# A nanobody against a Streptomyces anti-anti-sigma factor

Target sequence: MRTRGIWERALERAVREGEDVYYLELSALTFVDVAGAGALADAARNLGGQRRLVLDRPPDALPRILDLLWPGLPGIEVRTS

Starting nanobody: QVQLVESGGGLVQAGDSLRLSCAASGRTSSIYLMAWFRQAPGKEREFVAAIDWSGDSSYYADSVRGRFTISKDNAKNTVNLRMNSLKSEDTAIYYCAAIFLFDLGSGTYSLLETYWGQGTQVTVSS

Co-folded model of the target and the binder:
């Protein structure tokens, strides 16, 4: 499954809708390419105020790649169950 | 284990182009991502660009998007950074990184390991 196109549309909607907390259910995601991780980082940087993206059940690699490439990225929270 | 050797740094003038290369040797078949980072004096190391080793995607920091291009040659185990329209703000030591992702079981754990080159200096004068 290509992650880039799906990510970009979901992330654009999350940023536009203005919710304080937006949940992304990621348990079906099996692999993250760098463009997909980058799109998530872009969405987090474009959040206003105190809004957050919550990553529900991401692949183990995703939060580790985010920490490596973009340490201190605001607006992302990880939930494993 | 992997060893990384960067090359191609140097002194150039603003507006010039430069091409960095990173040669990987050792256990290169398991590389997940290759990346470039840079560190200016007195600043923390920052992300520049990354590319999937087996896939087609790449990503760039905002400060370099449109000016820098990351590319790979899997047959030669190299990753390259073509830097166009260089600015004095691009002055830094540029580091190549190889990122490995190991699956330690039936999807239970992933181990992330990162190996760094020694860096190559890029100096952009006005």

The site combines a loop and helix around target F31 to R45 with a second stretch from target R57 to W70. It offers hydrophobic side chains (V34, I65, L68, L69, W70) alongside charged ones (D33, D42, R45, D60, R64).

All structures and effects here come from computation, not experiment. Residues are numbered sequentially along each chain, not by an antibody scheme. Mutations are always in the nanobody, and each design is compared with the template, the best design so far.

## S57T and L112Q

Relative to the template, S57T with L112Q greatly weakens the predicted association. In the template, CDR2's S57 hydrogen-bonds to the backbone of target V34 and A35, while CDR3's L112 rests against target R64 and I65. Polar glutamine may suit that spot poorly, but the variant has no reliable pose to inspect.

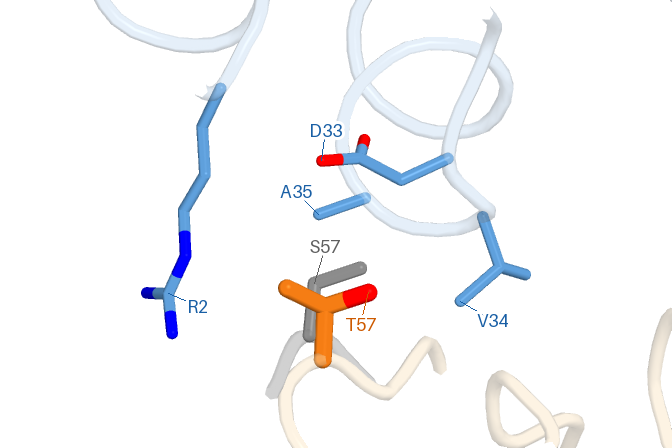
S57T beside target D33, V34 and A35, with the old side chain gray, the new one orange and the target's residues blue. Here and below, any dashes link polar atoms that lie close in one sampled model; the text counts only contacts that most of the models share.

## S54N, S57G and S58A

For S54N, S57G and S58A, predicted binding is down. Glycine gives up the hydrogen bonds from S57 to target V34 and A35, while positions 54 and 58 make little contact either way. The lost bonds may matter, though nothing here isolates them.

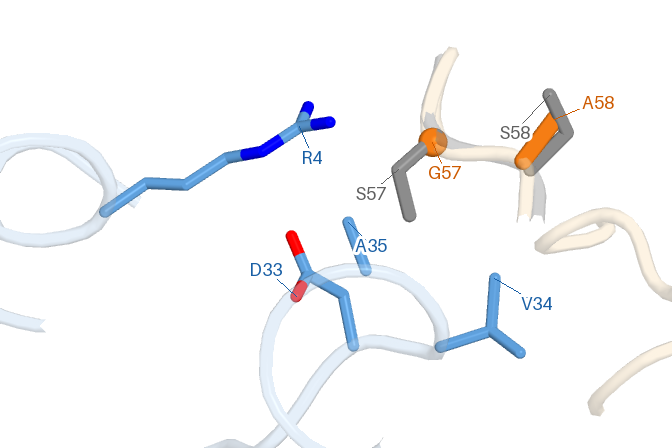
S57G and S58A near target D33, V34 and A35.

## I51T and Y59R

I51T with Y59R sharply lowers predicted affinity, and no dependable pose emerges. I51 only grazes the target. Y59, however, lies against target V34, G38, D42 and W70 and hydrogen-bonds to D42 and R45, making its ring and hydroxyl the likelier loss.

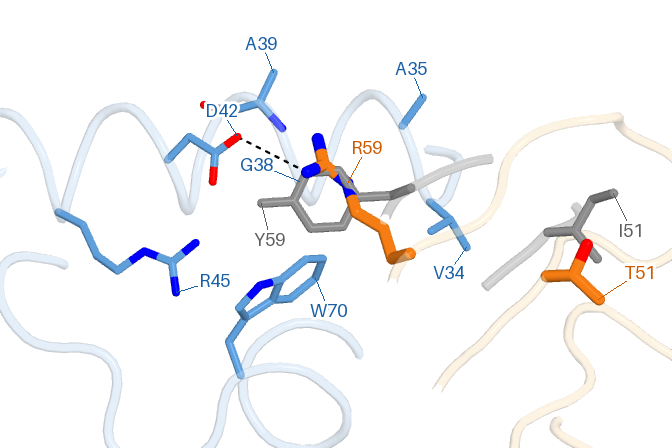
Y59R and I51T with target V34, G38, D42, R45 and W70.

## T108R and Y109G

The T108R, Y109G variant comes out ahead in predicted affinity and becomes the template. Both CDR3 positions only brush target D60, before and after, so the contacts do not explain the gain.

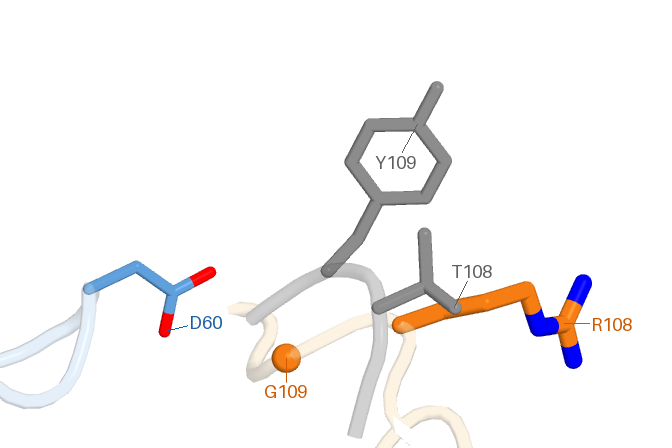
T108R and Y109G near target D60.

## L33M and S110A

L33M with S110A greatly weakens the modelled association. Methionine keeps the CDR1 contact with target V34. Alanine retains backbone hydrogen bonds to target D60 and R64 but lacks the hydroxyl that S110 offers D60. That loss may contribute, as may the fit of methionine.

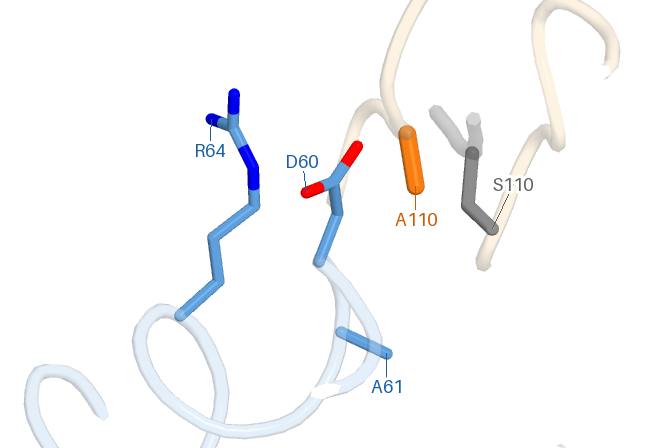
S110A beside target D60, A61 and R64.

## Y32W, D56N and G109Y

With Y32W, D56N and G109Y, predicted binding is down. CDR1's Y32 packs against target F31 and I65 and hydrogen-bonds to the backbone of target V32. Tryptophan, bulkier and without a hydroxyl, keeps only I65. Positions 56 and 109 remain peripheral, and new contacts elsewhere, including nanobody R108 with the backbone of target L29, apparently do not compensate.

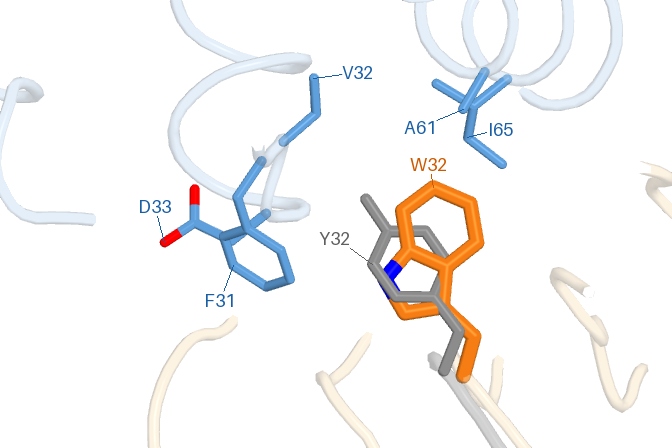
Y32W among target F31, V32 and I65.

## D52L, I99F and L101E

Together, D52L, I99F and L101E steeply reduce predicted affinity, leaving the pose uncertain. In the template, CDR2's D52 hydrogen-bonds to the backbone of target V34, which a leucine side chain cannot do. CDR3's I99 and L101 meet target L68 and A61, where extra bulk or charge could also be costly.

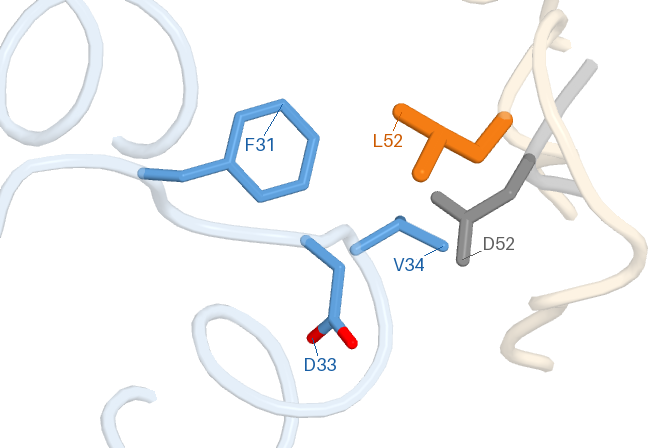
D52L beside target F31, D33 and V34.

## I51L, D52R and S58G

The I51L, D52R, S58G variant falls far behind in predicted affinity and has no trustworthy pose. Nanobody D52 sits near the like-charged target D33, so arginine looks attractive on paper. Yet it cannot accept a hydrogen bond as aspartate does, which may matter more. I51 and S58 have little contact to lose.

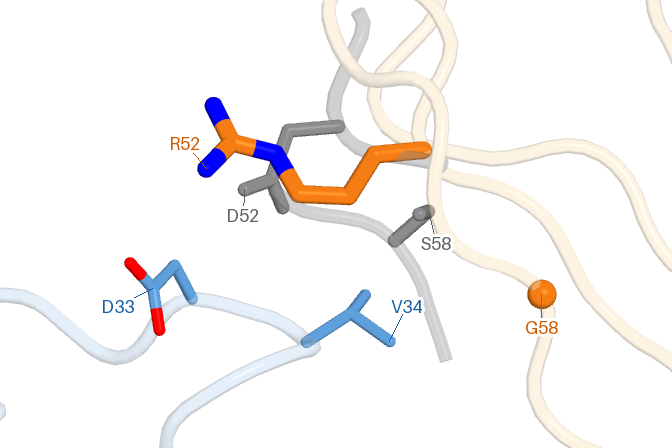
D52R and S58G near target D33 and V34.

## Y32M, S58G and Y59K

Y32M, S58G and Y59K greatly weaken the predicted association, and the complex cannot be placed reliably. Both tyrosines combine packing with hydrogen bonding, Y32 around target F31 and V32, and Y59 around target D42 and W70. Flexible chains probably reproduce neither arrangement.

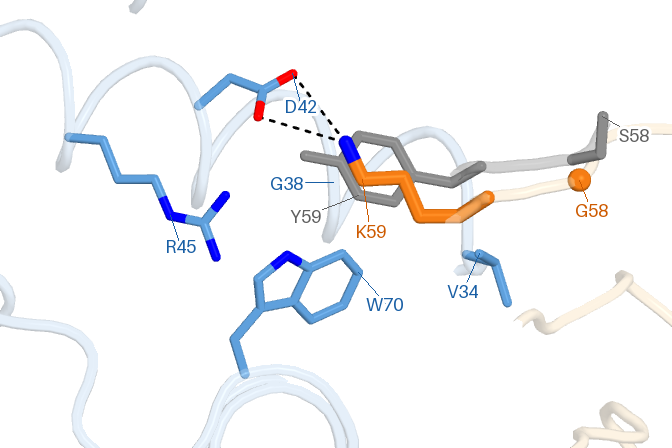
Y59K and S58G with target V34, G38, D42, R45 and W70.

## D52E, S57G and G109Y

For D52E, S57G and G109Y, computed binding is down. Positions 52 and 57 both lose their hydrogen bonds to the target backbone at V34, while position 109 still only brushes target D60. The nanobody shifts, gaining a salt bridge from its D62 to target R45 but losing packing on target F31, L69 and W70. CDR2 may need at least one backbone anchor.

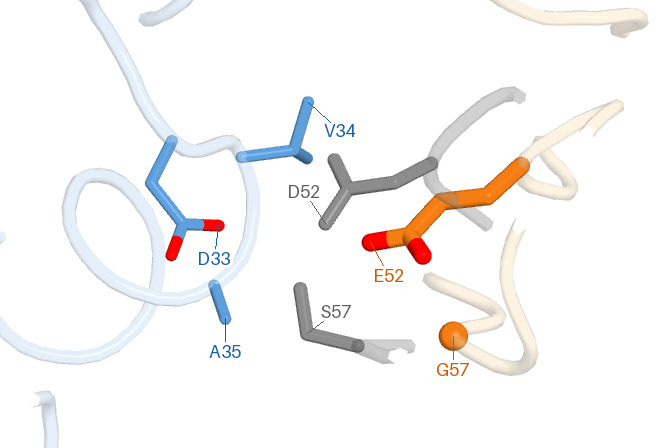
D52E and S57G beside target D33, V34 and A35.

## D56G, S57L and S58R

D56G, S57L and S58R markedly lower predicted affinity. Leucine lies against target D33 and A35 without serine's backbone hydrogen bonds, and the other two positions stay marginal. A bulky hydrophobic group may be unwelcome beside this polar helix tip.

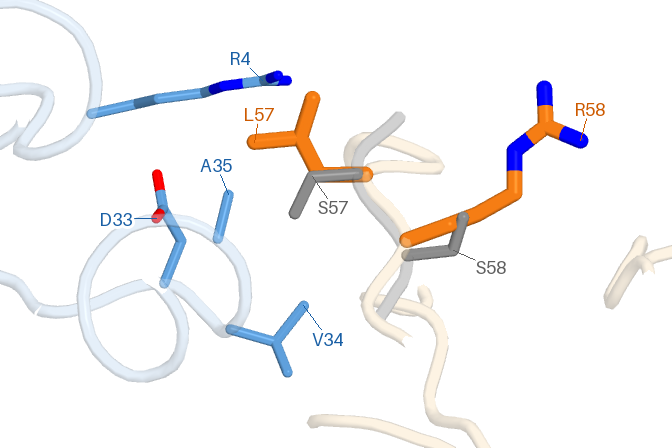
S57L and S58R near target D33, V34 and A35.

## D52E, S57K and L112W

The D52E, S57K, L112W variant comes out far behind in modelled affinity, with no settled pose. Every replacement is larger, so crowding is plausible, either for CDR2 at target V34 and A35 or for tryptophan at target R64 and I65.

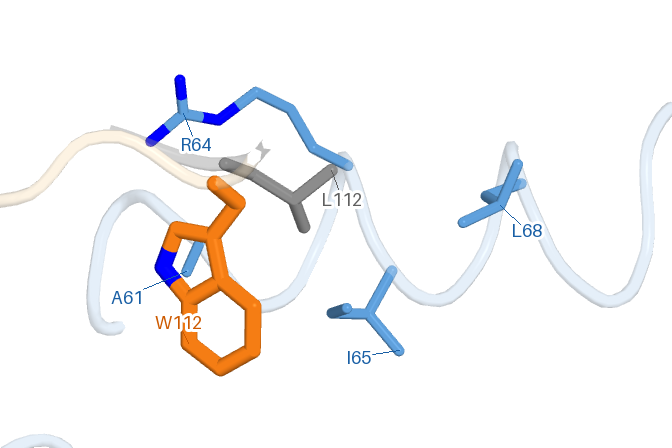
L112W, overlaid on the template's pose, with target A61, R64, I65 and L68.

## D103E, L112I and T114S

D103E, L112I and T114S strengthen the predicted association, and all are carried forward. Isoleucine keeps target R64 and I65 and adds A61, suggesting a better fit against this helix. S114 eases away from target L68, and position 103 makes no lasting contact. Nanobody L33 and A50 also gain packing on target L69 and V34, respectively.

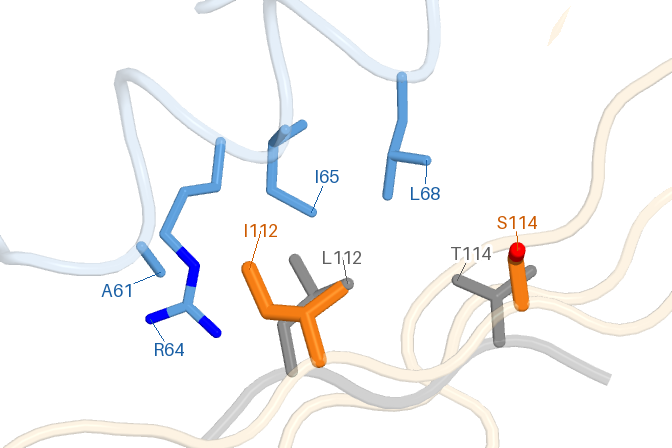
L112I and T114S against target A61, R64, I65 and L68.

## S57G, L104D and L111D

With S57G, L104D and L111D, predicted binding is up, giving a new template. Where L111 only grazed target R64, D111 forms a salt bridge with it. Position 104 stays out of contact. Glycine again forfeits the hydrogen bonds of S57, so they are dispensable here, perhaps because the new charge pair outweighs them.

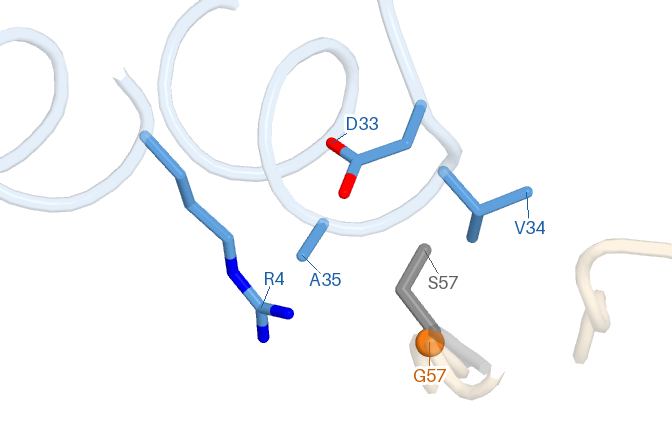
S57G beside target D33, V34 and A35.

## A50E, D56Y and L101M

A50E, D56Y and L101M sharply reduce predicted affinity, and no credible pose results. CDR2's small A50 sits against target V34, so glutamate would probably force both bulk and charge onto a hydrophobic contact. D56 and L101 contribute little contact in this template.

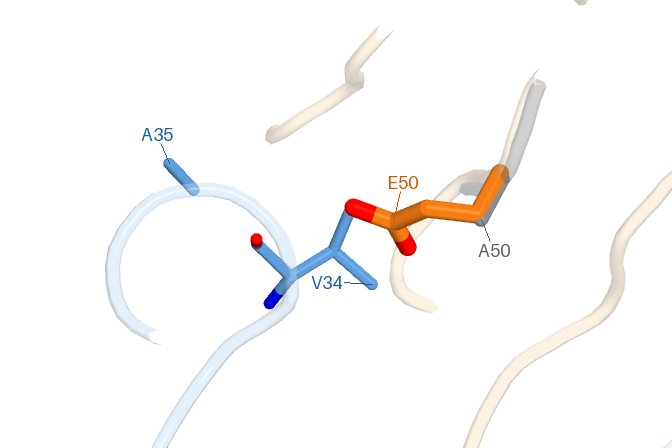
A50E, overlaid on the template's pose, with target V34 and A35.

## D52E and S110D

The D52E, S110D variant comes out behind in predicted affinity. Glutamate preserves the contacts of D52 this time, although nanobody A50 loses target V34. S110, now only lightly touching the target, becomes an acid close to target D60, so repulsion is a reasonable suspect.

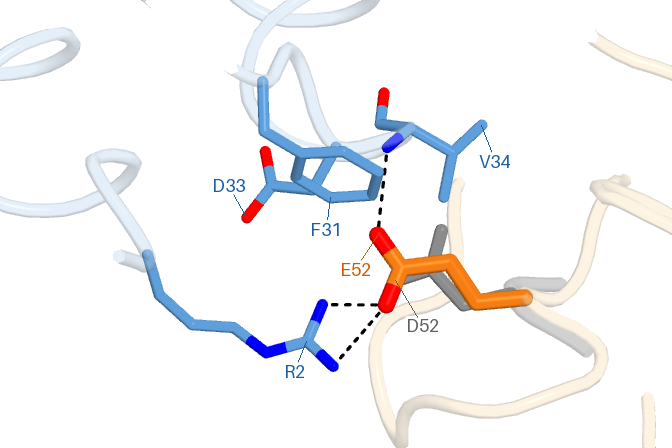
D52E with target F31, D33 and V34.

## Y32S, D111E and I112Y

Y32S, D111E and I112Y greatly weaken the computed association, and the pose moves. Serine loses the hold of Y32 on target F31, V32 and I65. E111 keeps the charge but not the salt bridge to target R64, and Y112 no longer packs on target I65. Any of these losses could contribute.

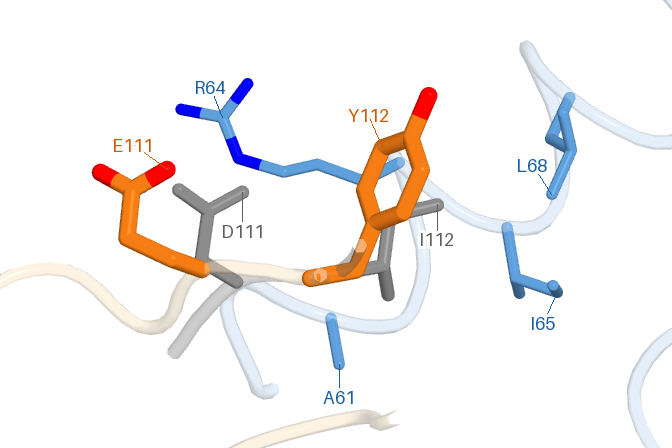
I112Y and D111E with target A61, R64, I65 and L68.

## Y59R and I112L

For Y59R with I112L, predicted binding is far down. R59 forms a salt bridge with target D42 but also approaches the positive target R45, whereas tyrosine hydrogen-bonds to both. Leucine keeps target R64 but loses I65 and L68, and framework F47 loses target W70. The new salt bridge apparently cannot repay all this.

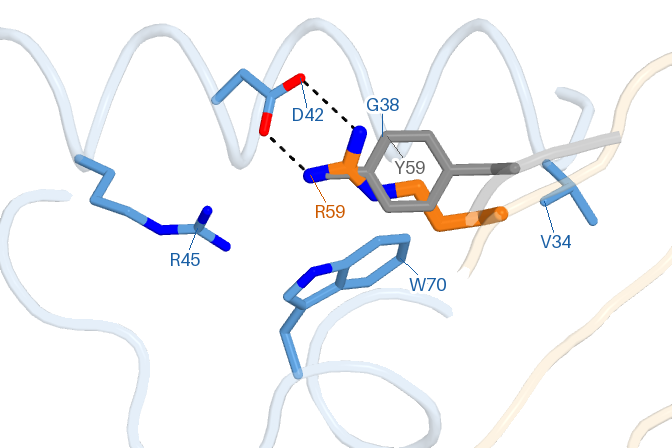
Y59R among target G38, D42, R45 and W70.

## D52Q, Y59E and I112G

D52Q, Y59E and I112G steeply lower predicted affinity, with a shifted pose. Q52 keeps the hydrogen bond to target V34, but E59 bonds to neither target D42 nor R45. Glycine removes the packing on target R64, I65 and L68. The latter two mutations seem the likelier causes.

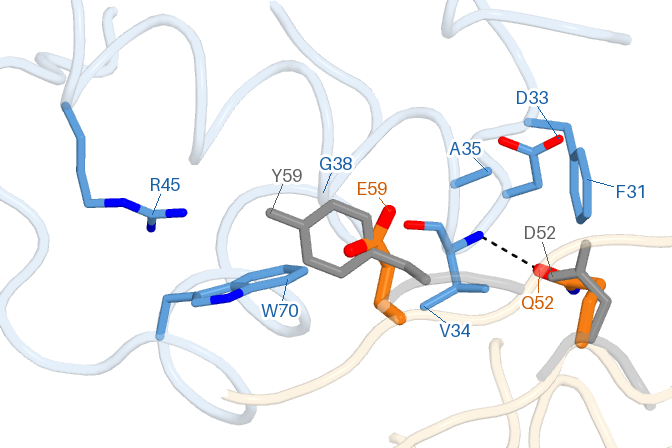
Y59E and D52Q with target D33, V34, G38, R45 and W70.

## The resulting nanobody

The best design carries S57G, D103E, L104D, T108R, Y109G, L111D, L112I and T114S. It is predicted to bind far better than the starting nanobody, with moderate confidence in the modelled interface.

Final sequence: QVQLVESGGGLVQAGDSLRLSCAASGRTSSIYLMAWFRQAPGKEREFVAAIDWSGDGSYYADSVRGRFTISKDNAKNTVNLRMNSLKSEDTAIYYCAAIFLFEDGSGRGSDIESYWGQGTQVTVSS

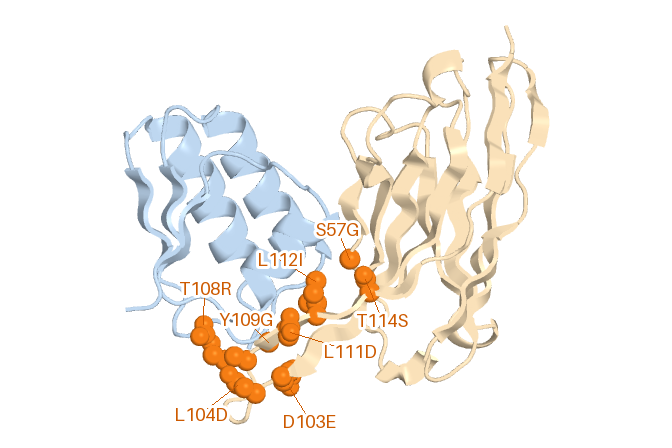
The final complex, with the target pale blue, the nanobody pale orange and the side chains that differ from the start as orange spheres.

## What this target wants

Because mutations came in groups, these preferences are inferences. The predictions favor tyrosines at nanobody positions 32 and 59, the first reaching target F31, V32 and I65, the second bridging target D42 and R45 while packing on W70. Around target V34, they favor hydrophobic L33, small A50 and a short hydrogen-bond acceptor, D52. Framework F37 and F47 cover target L69, with F47 also meeting W70.

In CDR3, they favor aspartate at 111 to pair with target R64, and aliphatic I99 and I112 against the helix bearing target L68. In the final model, R108 hydrogen-bonds to the backbone of target L26, L29 and R57, while the backbone of G109 bonds to that of target D60 and A61.

The predictions argue against charge at nanobody positions 50 and 59, larger side chains at 52 and 57, an acid at 110 beside target D60, and aromatic, polar or missing side chains at 112.